# An antibody Fv against a Pseudomonas antitoxin domain

A phenylalanine sits in a loop near the end of the target, offering a binder both an aromatic ring and a stretch of backbone. The target is an antitoxin Xre/MbcA/ParS toxin-binding domain-containing protein from Pseudomonas, possibly just one domain of it.

Target sequence: MSPDQHDRYLEVLDAAKSLFGGDLDAALHWLSCPLKAFGGKAPAAMVTTRLETDTAIELIRRLEHGFVA

Starting design: VH: QVQLQESGPGLVKPSETLSLTCTVSGYSISSDYWWGWIRQPPGKGLEWIGSIIEDLLTSYNPSLKTRVTISVDTSKNQFSLKLSSVTAADTAVYYCARQVSRRSGDFRPDSMYTDIWGQGTMVTVSS VL: QSALTQPPSASGSPGQSVTISCTGTSSDVGRYNSVSWYQQHPGKAPKLMIYEVSKRPSGVPDRFSGSKSGNTASLTVSGLQAEDEADYYCSSYIKNFIIVFGGGTKLTVL

Backbone model:
């Protein structure tokens, strides 16, 4: 894993921890689950390009924000 | 007008899998709403089973988690429940539901409630 | 799993007020403004009456009100009417998109 990929992984991990309220085990579990939205990649694997990583973070933020009335 | 309708067998044998489908009309299940299942044994209270948002994230009642699968079929605008290894204790009215998750602070969702309920379908587990 | 505690029954006379409690913990009811209340008549699906502690959906009369103090939420039904006789359930967000329901309260109009 390159230094840039490692930094992007930490960004994704930080976003997932926020989604799960600081529960690292819940975050790590979800990060390992393949998603259709990522073409079968797990969120943790969305680190090969900046665009890929931004896509994963945007999805995590959408889940975190929920429905606003 | 959004409507939710449960369908599936009303009788399931012990040790088999309970399988229900909820058909959503008037709204897309590919949305920011969560879609869930809640059950009620005869004469007893409500029990949340689990919820799903698109194909992205599922959440399950910890007491049922090992036996529950909830999934979405976006092409049919349906979502489903499978509950494995059923016993008489799983006899209940099963409701499908739309649920709202909201944020009112600087981070993660801090509110979740059920705004639309299906009519409910009775499932009996018996030999 | 956490449960929310409700009295099993409550009662009042027409025109009076009744309050139903829902007690959780500092990690759920005390932490979040996520208590919701559902009315269920016999043989019918539940109906959302109050969400986010004190908000009413369109079409719910203003004689239904909600509040919270510490780890206890309350549903108050004022101007009690015969059709208010039903089962009432509270619910709250817990964490990680998990919710729980209270055990329910049977409200009788005397």
């Amino acid at each position: 894993m390159s230094p840039d990929q490692h930094d992007r992984y930490l960004e994704v991990l930080d976003a997932a921890k926020s989604l799960f309220g600081g529960d690292l085990d819940a975050a790590l579990h979800w990060l390992s689950c393949p998603l259709k939205a990522f073409g079968g990649k797990a969120p943790a694997a969305m680190v090969t390009t900046r665009l890929e990583t931004d896509t994963a973070i945007e999805l995590i933020r959408r889940l975190e924000h929920g429905f606003v009335a | 007008q959004v409507q939710l309708q449960e369908s599936g067998p009303g009788l399931v044998k012990p040790s088999e899998t309970l399988s229900l489908t909820c058909t959503v009309s008037g709204y897309s299940i590919s949305s920011d709403y969560w879609w869930g299942w809640i059950r009620q044994p005869p004469g007893k209270g409500l029990e949340w089973i689990g919820s799903i948002i698109e194909d992205l994230l599922t959440s399950y009642n910890p007491s049922l988690k090992t036996r529950v699968t909830i999934s979405v079929d976006t092409s049919k605008n349906q979502f489903s429940l499978k509950l494995s290894s059923v016993t008489a204790a799983d006899t209940a009215v099963y409701y499908c539901a739309r649920q709202v998750s909201r944020r009112s602070g600087d981070f993660r969702p801090d509110s979740m409630y059920t705004d639309i309920w299906g009519q409910g379908t009775m499932v009996t587990v018996s030999s | 799993q956490s449960a929310l505690t409700q009295p099993p029954s409550a009662s009042g006379s027409p025109g009076q007020s009744v309050t139903i409690s829902c007690t959780g913990t500092s990690s759920d009811v005390g932490r979040y403004n996520s208590v919701s209340w559902y009315q269920q008549h016999p043989g019918k699906a539940p109906k959302l009456m109050i969400y986010e502690v004190s908000k009413r959906p369109s079409g719910v009369p203003d004689r239904f009100s909600g509040s919270k103090s510490g780890n206890t939420a309350s549903l108050t039904v004022s101007g009690l009417q015969a059709e208010d006789e039903a089962d009432y359930y509270c619910s709250s967000y817990i964490k990680n998109f998990i919710i729980v329901f209270g055990g329910g309260t049977k409200l009788t109009v005397l």

Every structure and binding effect here is computed, not measured. Numbering is sequential along each chain. Binder residues are marked VH (heavy chain) or VL (light chain), and unmarked residues belong to the target.

At the start, that phenylalanine, Phe67, meets VH Tyr33 and VH Ser101. VH Asp32 and VH Glu54 form salt bridges with Arg62, VH Leu56 and VH Leu57 cover a hydrophobic patch, and VL Phe97 rests against Leu19.

Candidate 1. Q: In the model, does VH p.Ser101Asn + p.Arg102Thr tighten or loosen the complex? A: It tightens it, and both substitutions carry forward. In CDR-H3, VH Asn101 keeps the serine's backbone hydrogen bond with Phe67. VH Thr102 settles against Phe67, which the arginine only grazes. That closer fit may explain the gain, though neither change is tested alone.

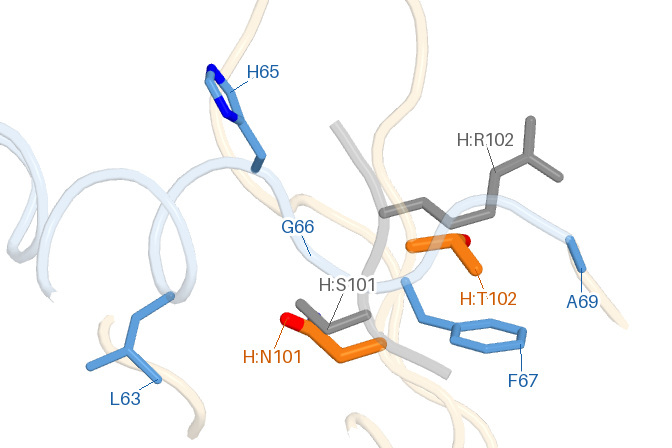
VH p.Ser101Asn + p.Arg102Thr near target His65, Gly66 and Phe67, with old side chains gray, new ones orange and target residues blue. Dashes in these pictures mark polar contacts in a single prediction; the description keeps to bonds found in a majority of the models.

Candidate 2. Q: After VH p.Leu56Glu + p.Asp110Ser, is the Fv predicted to bind more or less avidly? A: Less avidly, so the pair is dropped. In CDR-H2, VH Leu56 lies against Leu59 and makes a backbone hydrogen bond to Trp30, while VH Asp110 has no lasting target contact. The variant cannot be placed reliably, but a charge on a hydrophobic patch is a plausible cause.

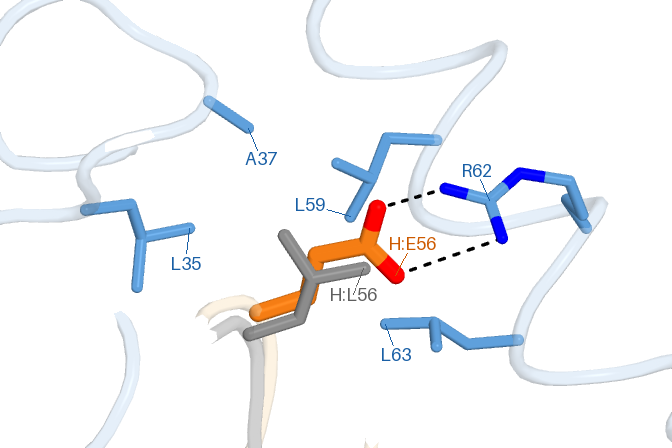
VH p.Leu56Glu beside target Leu59, Arg62 and Leu63.

Candidate 3. Q: Does VH p.Asn101Tyr + p.Thr102Ser help, hurt or do neither? A: It helps predicted binding greatly and becomes the best design so far. VH Tyr101 keeps the backbone bond with Phe67 and adds contact with Gly66, where the lack of a side chain can let a ring come close. VH Ser102 only brushes the target loop. Nearby, VH Arg103 gains a salt bridge with Glu64 and a hydrogen bond to the Ser18 backbone, suggesting that the pair seats CDR-H3 better.

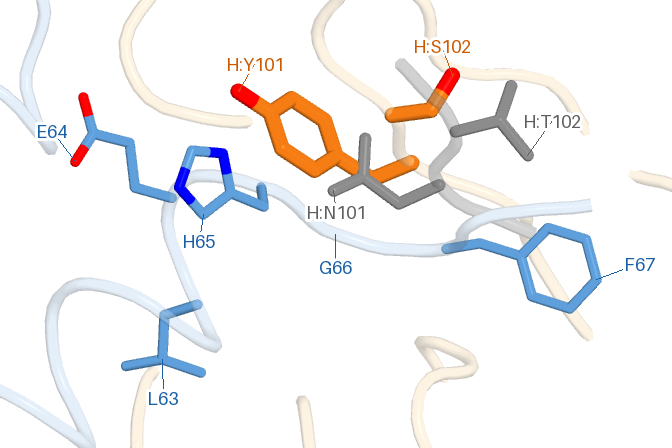
VH p.Asn101Tyr + p.Thr102Ser along target Leu63 through Phe67.

Candidate 4. Q: Does VH p.Leu56Ile + p.Tyr101Leu tighten or loosen the modelled complex? A: It loosens it considerably, and candidate 3 stays. VH Ile56 reproduces the leucine's contacts with Trp30, Leu59 and Leu63. VH Leu101 retains the backbone bond but loses Gly66. VH Val100 also leaves Phe67, and VH Arg103 lets go of the Ser18 and Leu19 backbone. These losses point toward the missing ring without isolating it.

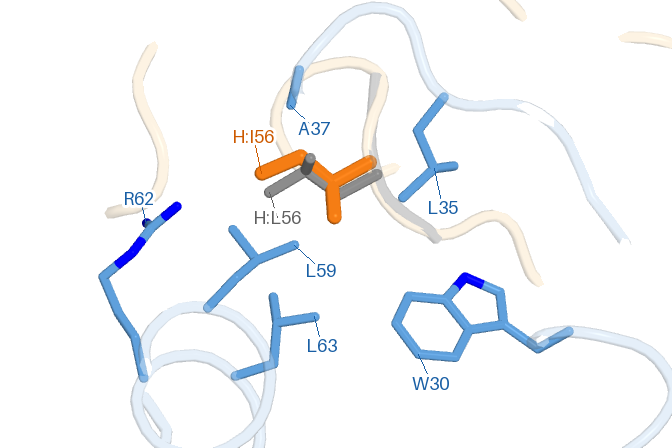
VH p.Leu56Ile among target Trp30, Leu59 and Leu63.

Candidate 5. Q: With VH p.Tyr33Phe + p.Val100Thr, is binding more or less avid? A: Apparently neither; predicted binding is about the same, and the pair is not kept. Both positions touch Phe67 before and after. This contact seems to tolerate removing a hydroxyl in CDR-H1 while adding one in CDR-H3, with the shapes largely preserved.

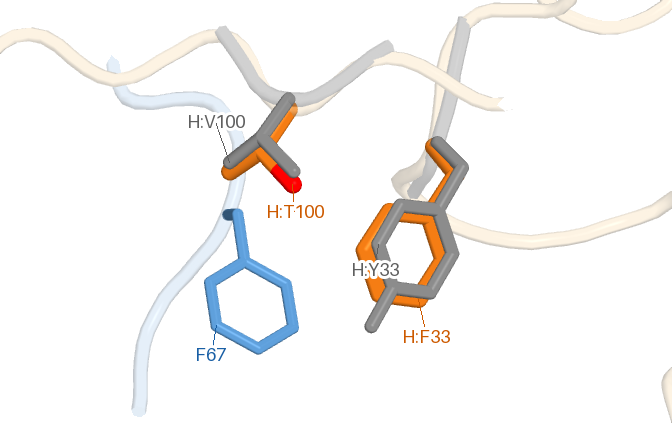
VH p.Tyr33Phe + p.Val100Thr around target Phe67.

Candidate 6. Q: Is VH p.Leu57Val helpful, harmful or neutral? A: Harmful to predicted binding, so the leucine stays. VH Leu57 reaches both Phe20 and Trp30, whereas valine reaches only Trp30. Valine is still hydrophobic but a carbon shorter, so length probably matters between these rings.

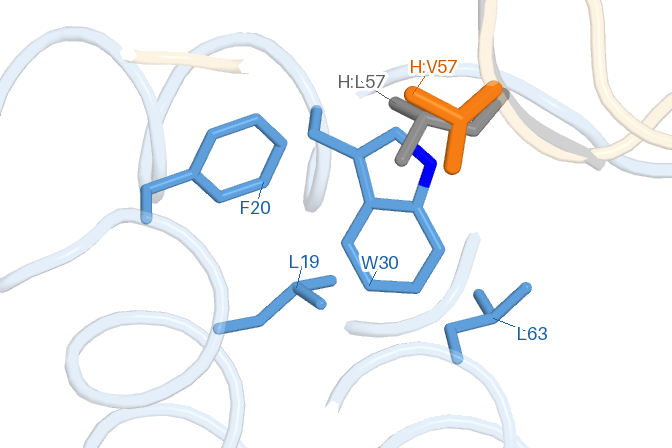
VH p.Leu57Val next to target Phe20 and Trp30.

Candidate 7. Q: In the model, does VH p.Leu57Gln tighten or loosen the complex? A: It loosens it sharply and is discarded. No dependable bound arrangement emerges to compare with the leucine's hold on Phe20 and Trp30. Glutamine has length but ends in a polar amide. Taken with valine, it suggests that this position needs reach and hydrophobicity together.

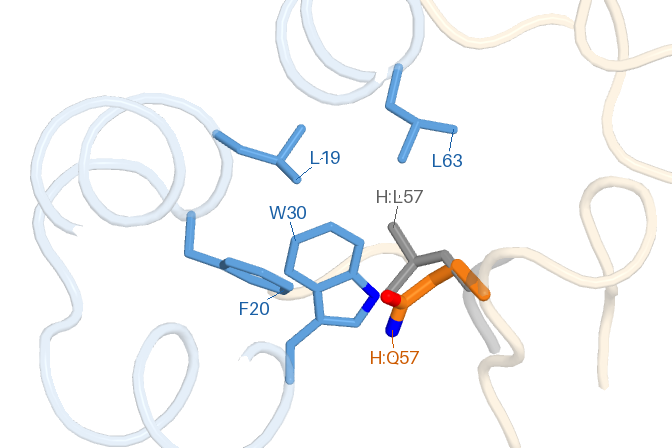
VH p.Leu57Gln with target Leu19, Phe20, Trp30 and Leu63.

Candidate 8. Q: After VH p.Asp32Tyr, is the Fv expected to bind more or less avidly? A: Less avidly, and the aspartate remains. This CDR-H1 position trades its salt bridge with Arg62 for a ring lying against the same arginine. A bulky neutral group seems a poorer partner here than a compact acid.

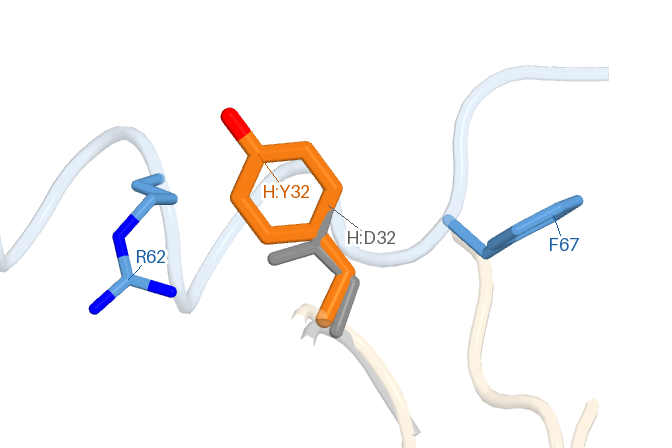
VH p.Asp32Tyr near target Arg62 and Phe67.

Candidate 9. Q: Does VH p.Asp55Gln + p.Val100Trp help, hurt or change nothing? A: It hurts predicted binding badly and is set aside. VH Gln55 leans on Lys36, which the aspartate only skims, and VH Leu56 picks up Ala37 and Phe38. However, VH Trp100 hardly reaches the valine's partner, Phe67. VH Tyr33 loses Phe67 too, and VH Tyr101 gives up Gly66 and its backbone bond. Tryptophan may be too large for this corner, though it is not tested alone.

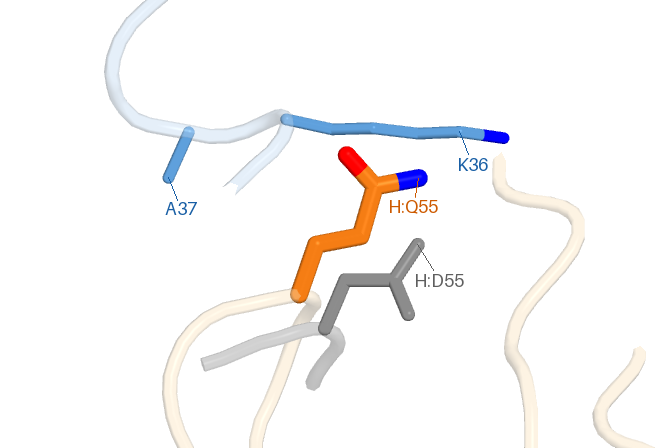
VH p.Asp55Gln beside target Lys36 and Ala37.

Candidate 10. Q: Does VH p.Asp32Thr + p.Tyr101Phe tighten or loosen the complex? A: Neither; modelled binding is about level, and candidate 3 remains the best design so far. VH Thr32 exchanges the Arg62 salt bridge for contact with Gly66 and Phe67. VH Phe101 leaves those residues and merely grazes Leu63 and Glu64. VH Tyr33 and VH Val100 lose Phe67, and VH Arg103 loses its backbone bond with His65. The threonine may compensate, but the contacts do not explain why so much change costs so little.

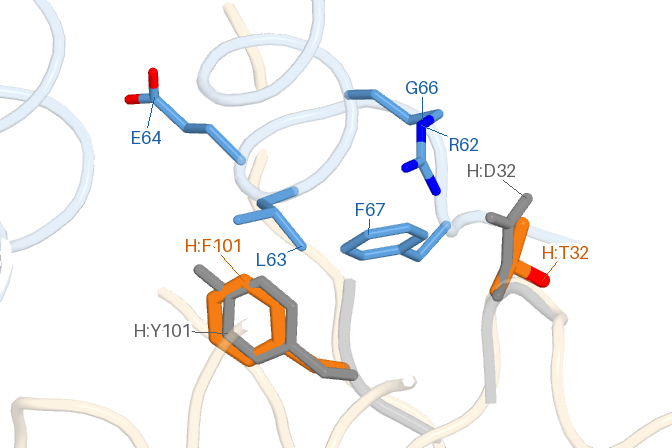
VH p.Asp32Thr + p.Tyr101Phe with target Arg62, Leu63, Glu64, Gly66 and Phe67.

Candidate 11. Q: Does VH p.Tyr33Phe + p.Arg103Tyr make predicted binding more or less avid? A: Far less avid, and neither change is kept. The variant's placement is too uncertain to read. Beforehand, VH Tyr33 touches Phe67, while VH Arg103 pairs with Glu64 and bonds to the backbone of Ser18, Leu19 and His65. Since VH Phe33 is tolerated in candidate 5, suspicion falls on losing the arginine, whose charge and hydrogen-bond donors tyrosine cannot match.

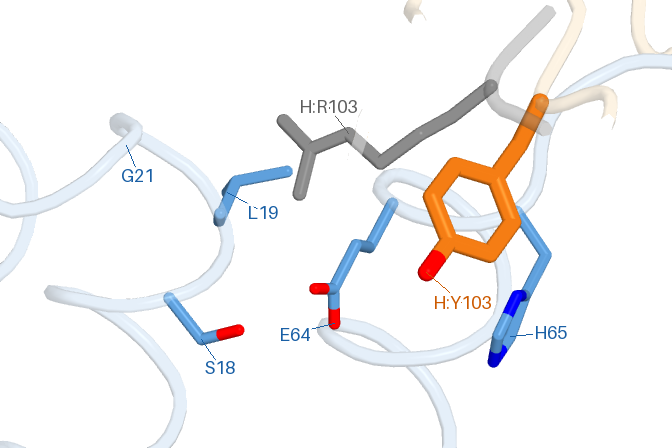
VH p.Arg103Tyr among target Ser18, Leu19, Glu64 and His65.

Candidate 12. Q: How does VH p.Glu54Leu + p.Tyr101Ser rate: helpful, harmful or neutral? A: Very harmful in the prediction, so it is dropped. VH Leu54 loses the Arg62 salt bridge and finds no stable partner, while VH Ser101 only skims Gly66 and Phe67. The Fv shifts, with VH Leu56 meeting Ala37 and VH Arg103 losing its bonds to the target backbone. Removing either the charge or the ring could be responsible.

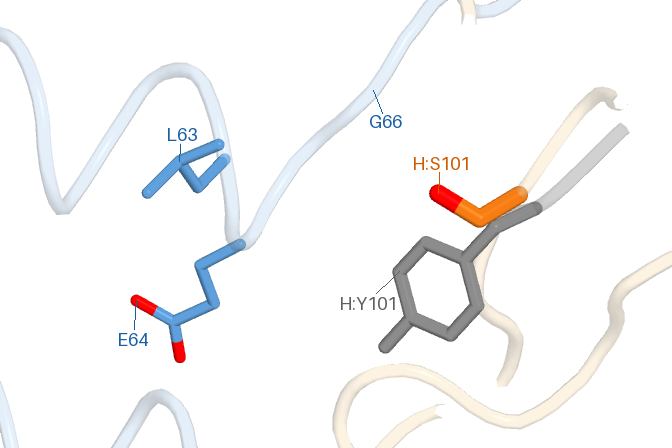
VH p.Tyr101Ser near target Leu63, Glu64 and Gly66.

Candidate 13. Q: Is the modelled complex tighter or looser with VH p.Asp55Leu + p.Tyr101Phe? A: Much looser, and candidate 3 stands. VH Leu55 loses the aspartate's faint touch on Leu35 and Lys36, and VH Phe101 again leaves Gly66 and Phe67, just brushing Glu64. VH Asp32 gains Phe67 as VH Tyr33 loses it, and neither VH Asp32 nor VH Glu54 still pairs with Arg62. Alongside candidate 10, this hints that the VH Tyr101 hydroxyl helps position its ring, and that the cost of removing it depends on the accompanying substitution.

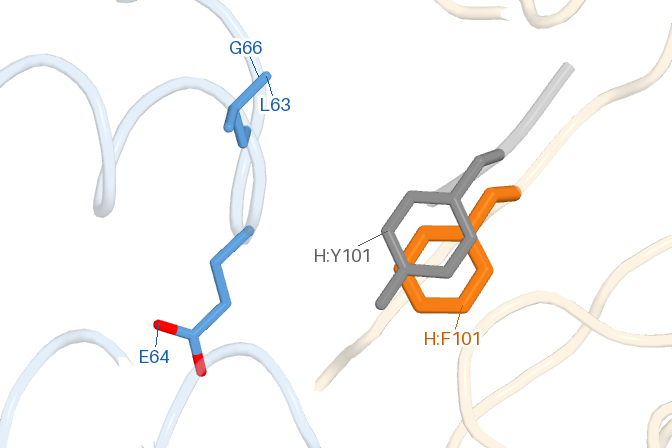
VH p.Tyr101Phe beside target Leu63, Glu64 and Gly66.

Candidate 14. Q: After VH p.Tyr33Met, does the Fv bind more or less avidly? A: More avidly, the model predicts, making this the best design so far. Tyrosine and methionine both rest against Phe67, so the contacts alone do not explain the gain. A flexible hydrophobic chain may follow the target's ring more closely than another rigid ring can.

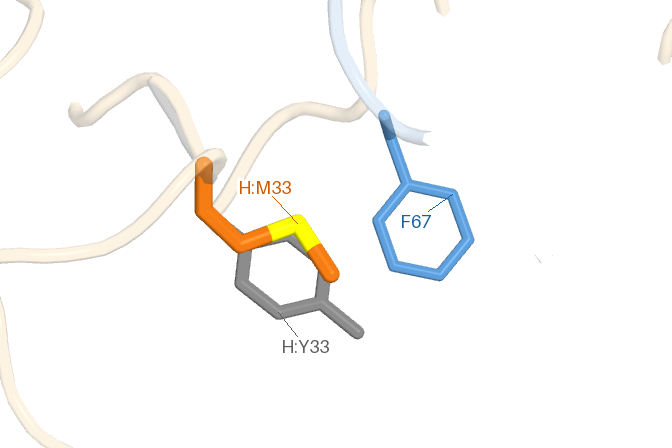
VH p.Tyr33Met next to target Phe67.

Candidate 15. Q: Does VH p.Asp32Tyr + p.Ser102Trp help, hurt or do neither? A: It hurts predicted binding severely, and candidate 14 stays. VH Tyr32 swaps its salt bridge for contact with Arg62, Leu63 and Phe67, and VH Trp102 reaches Val68 where serine only brushes the loop. Meanwhile, VH Met33 and VH Val100 lose Phe67, and VH Glu54 loses Arg62. The added bulk appears to displace better interactions, consistent with candidate 8.

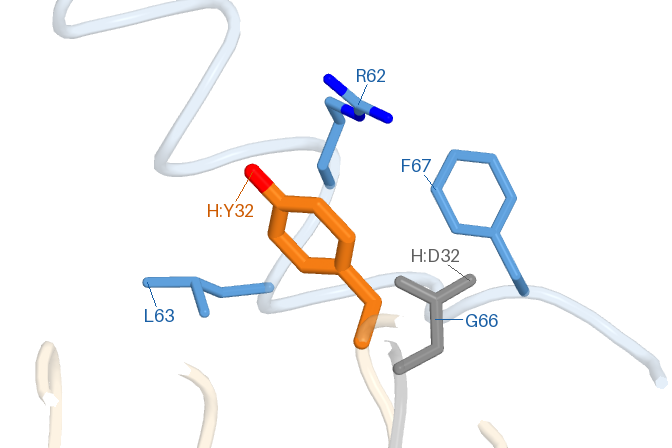
VH p.Asp32Tyr among target Arg62, Leu63, Gly66 and Phe67.

Candidate 16. Q: With VH p.Asp32Ser + VL p.Phe97Gly, is computed binding more or less avid? A: Far less avid, and the pair is discarded. It removes an acid that pairs with Arg62 and the CDR-L3 ring that covers Leu19 and Phe20. The model finds no trustworthy arrangement for the variant. Candidate 10 gets by without that acid, so the missing ring is the likelier cause, though unproven.

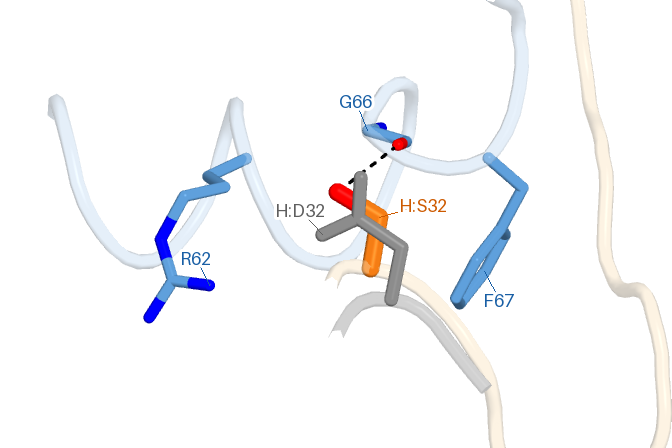
VH p.Asp32Ser near target Arg62, Gly66 and Phe67.

The best design overall is candidate 14, which differs from the start by VH p.Tyr33Met + p.Ser101Tyr + p.Arg102Ser. It is predicted to bind far better than the start, with a confidently modelled interface.

Final design: VH: QVQLQESGPGLVKPSETLSLTCTVSGYSISSDMWWGWIRQPPGKGLEWIGSIIEDLLTSYNPSLKTRVTISVDTSKNQFSLKLSSVTAADTAVYYCARQVYSRSGDFRPDSMYTDIWGQGTMVTVSS VL: QSALTQPPSASGSPGQSVTISCTGTSSDVGRYNSVSWYQQHPGKAPKLMIYEVSKRPSGVPDRFSGSKSGNTASLTVSGLQAEDEADYYCSSYIKNFIIVFGGGTKLTVL

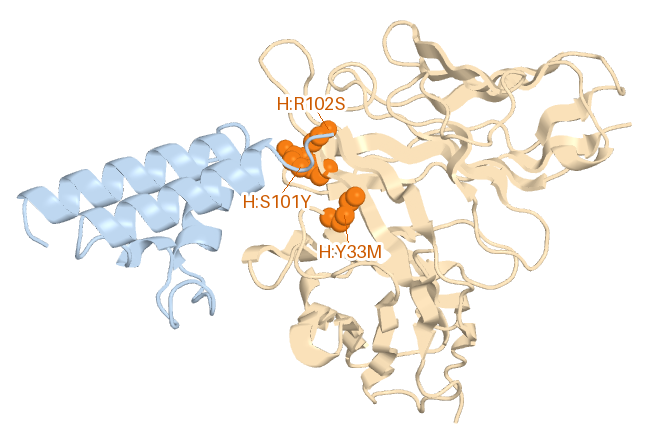
The whole final complex, with the target pale blue, the binder pale orange and the side chains that differ from the start as orange spheres.

So what does this target want? Around Gly66 and Phe67, the predictions favor a flexible hydrophobic VH Met33, a compact VH Val100, and VH Tyr101 paired with a small VH Ser102. They favor complementary charges too, with VH Arg103 reaching Glu64 and nearby backbone, and VH Asp32 and VH Glu54 facing Arg62, although one combination manages without the aspartate. The hydrophobic surface appears to suit VH Leu56 at Leu59 and Leu63, VH Leu57 at Phe20 and Trp30, and VL Phe97 at Leu19 and Phe20.

The clearest predicted penalties, from single substitutions, come from shortening VH Leu57, making it polar, or replacing VH Asp32 with tyrosine. Paired substitutions also argue against a charge at VH position 56, tryptophan at VH positions 100 or 102, and giving up VH Tyr101, VH Arg103 or VL Phe97.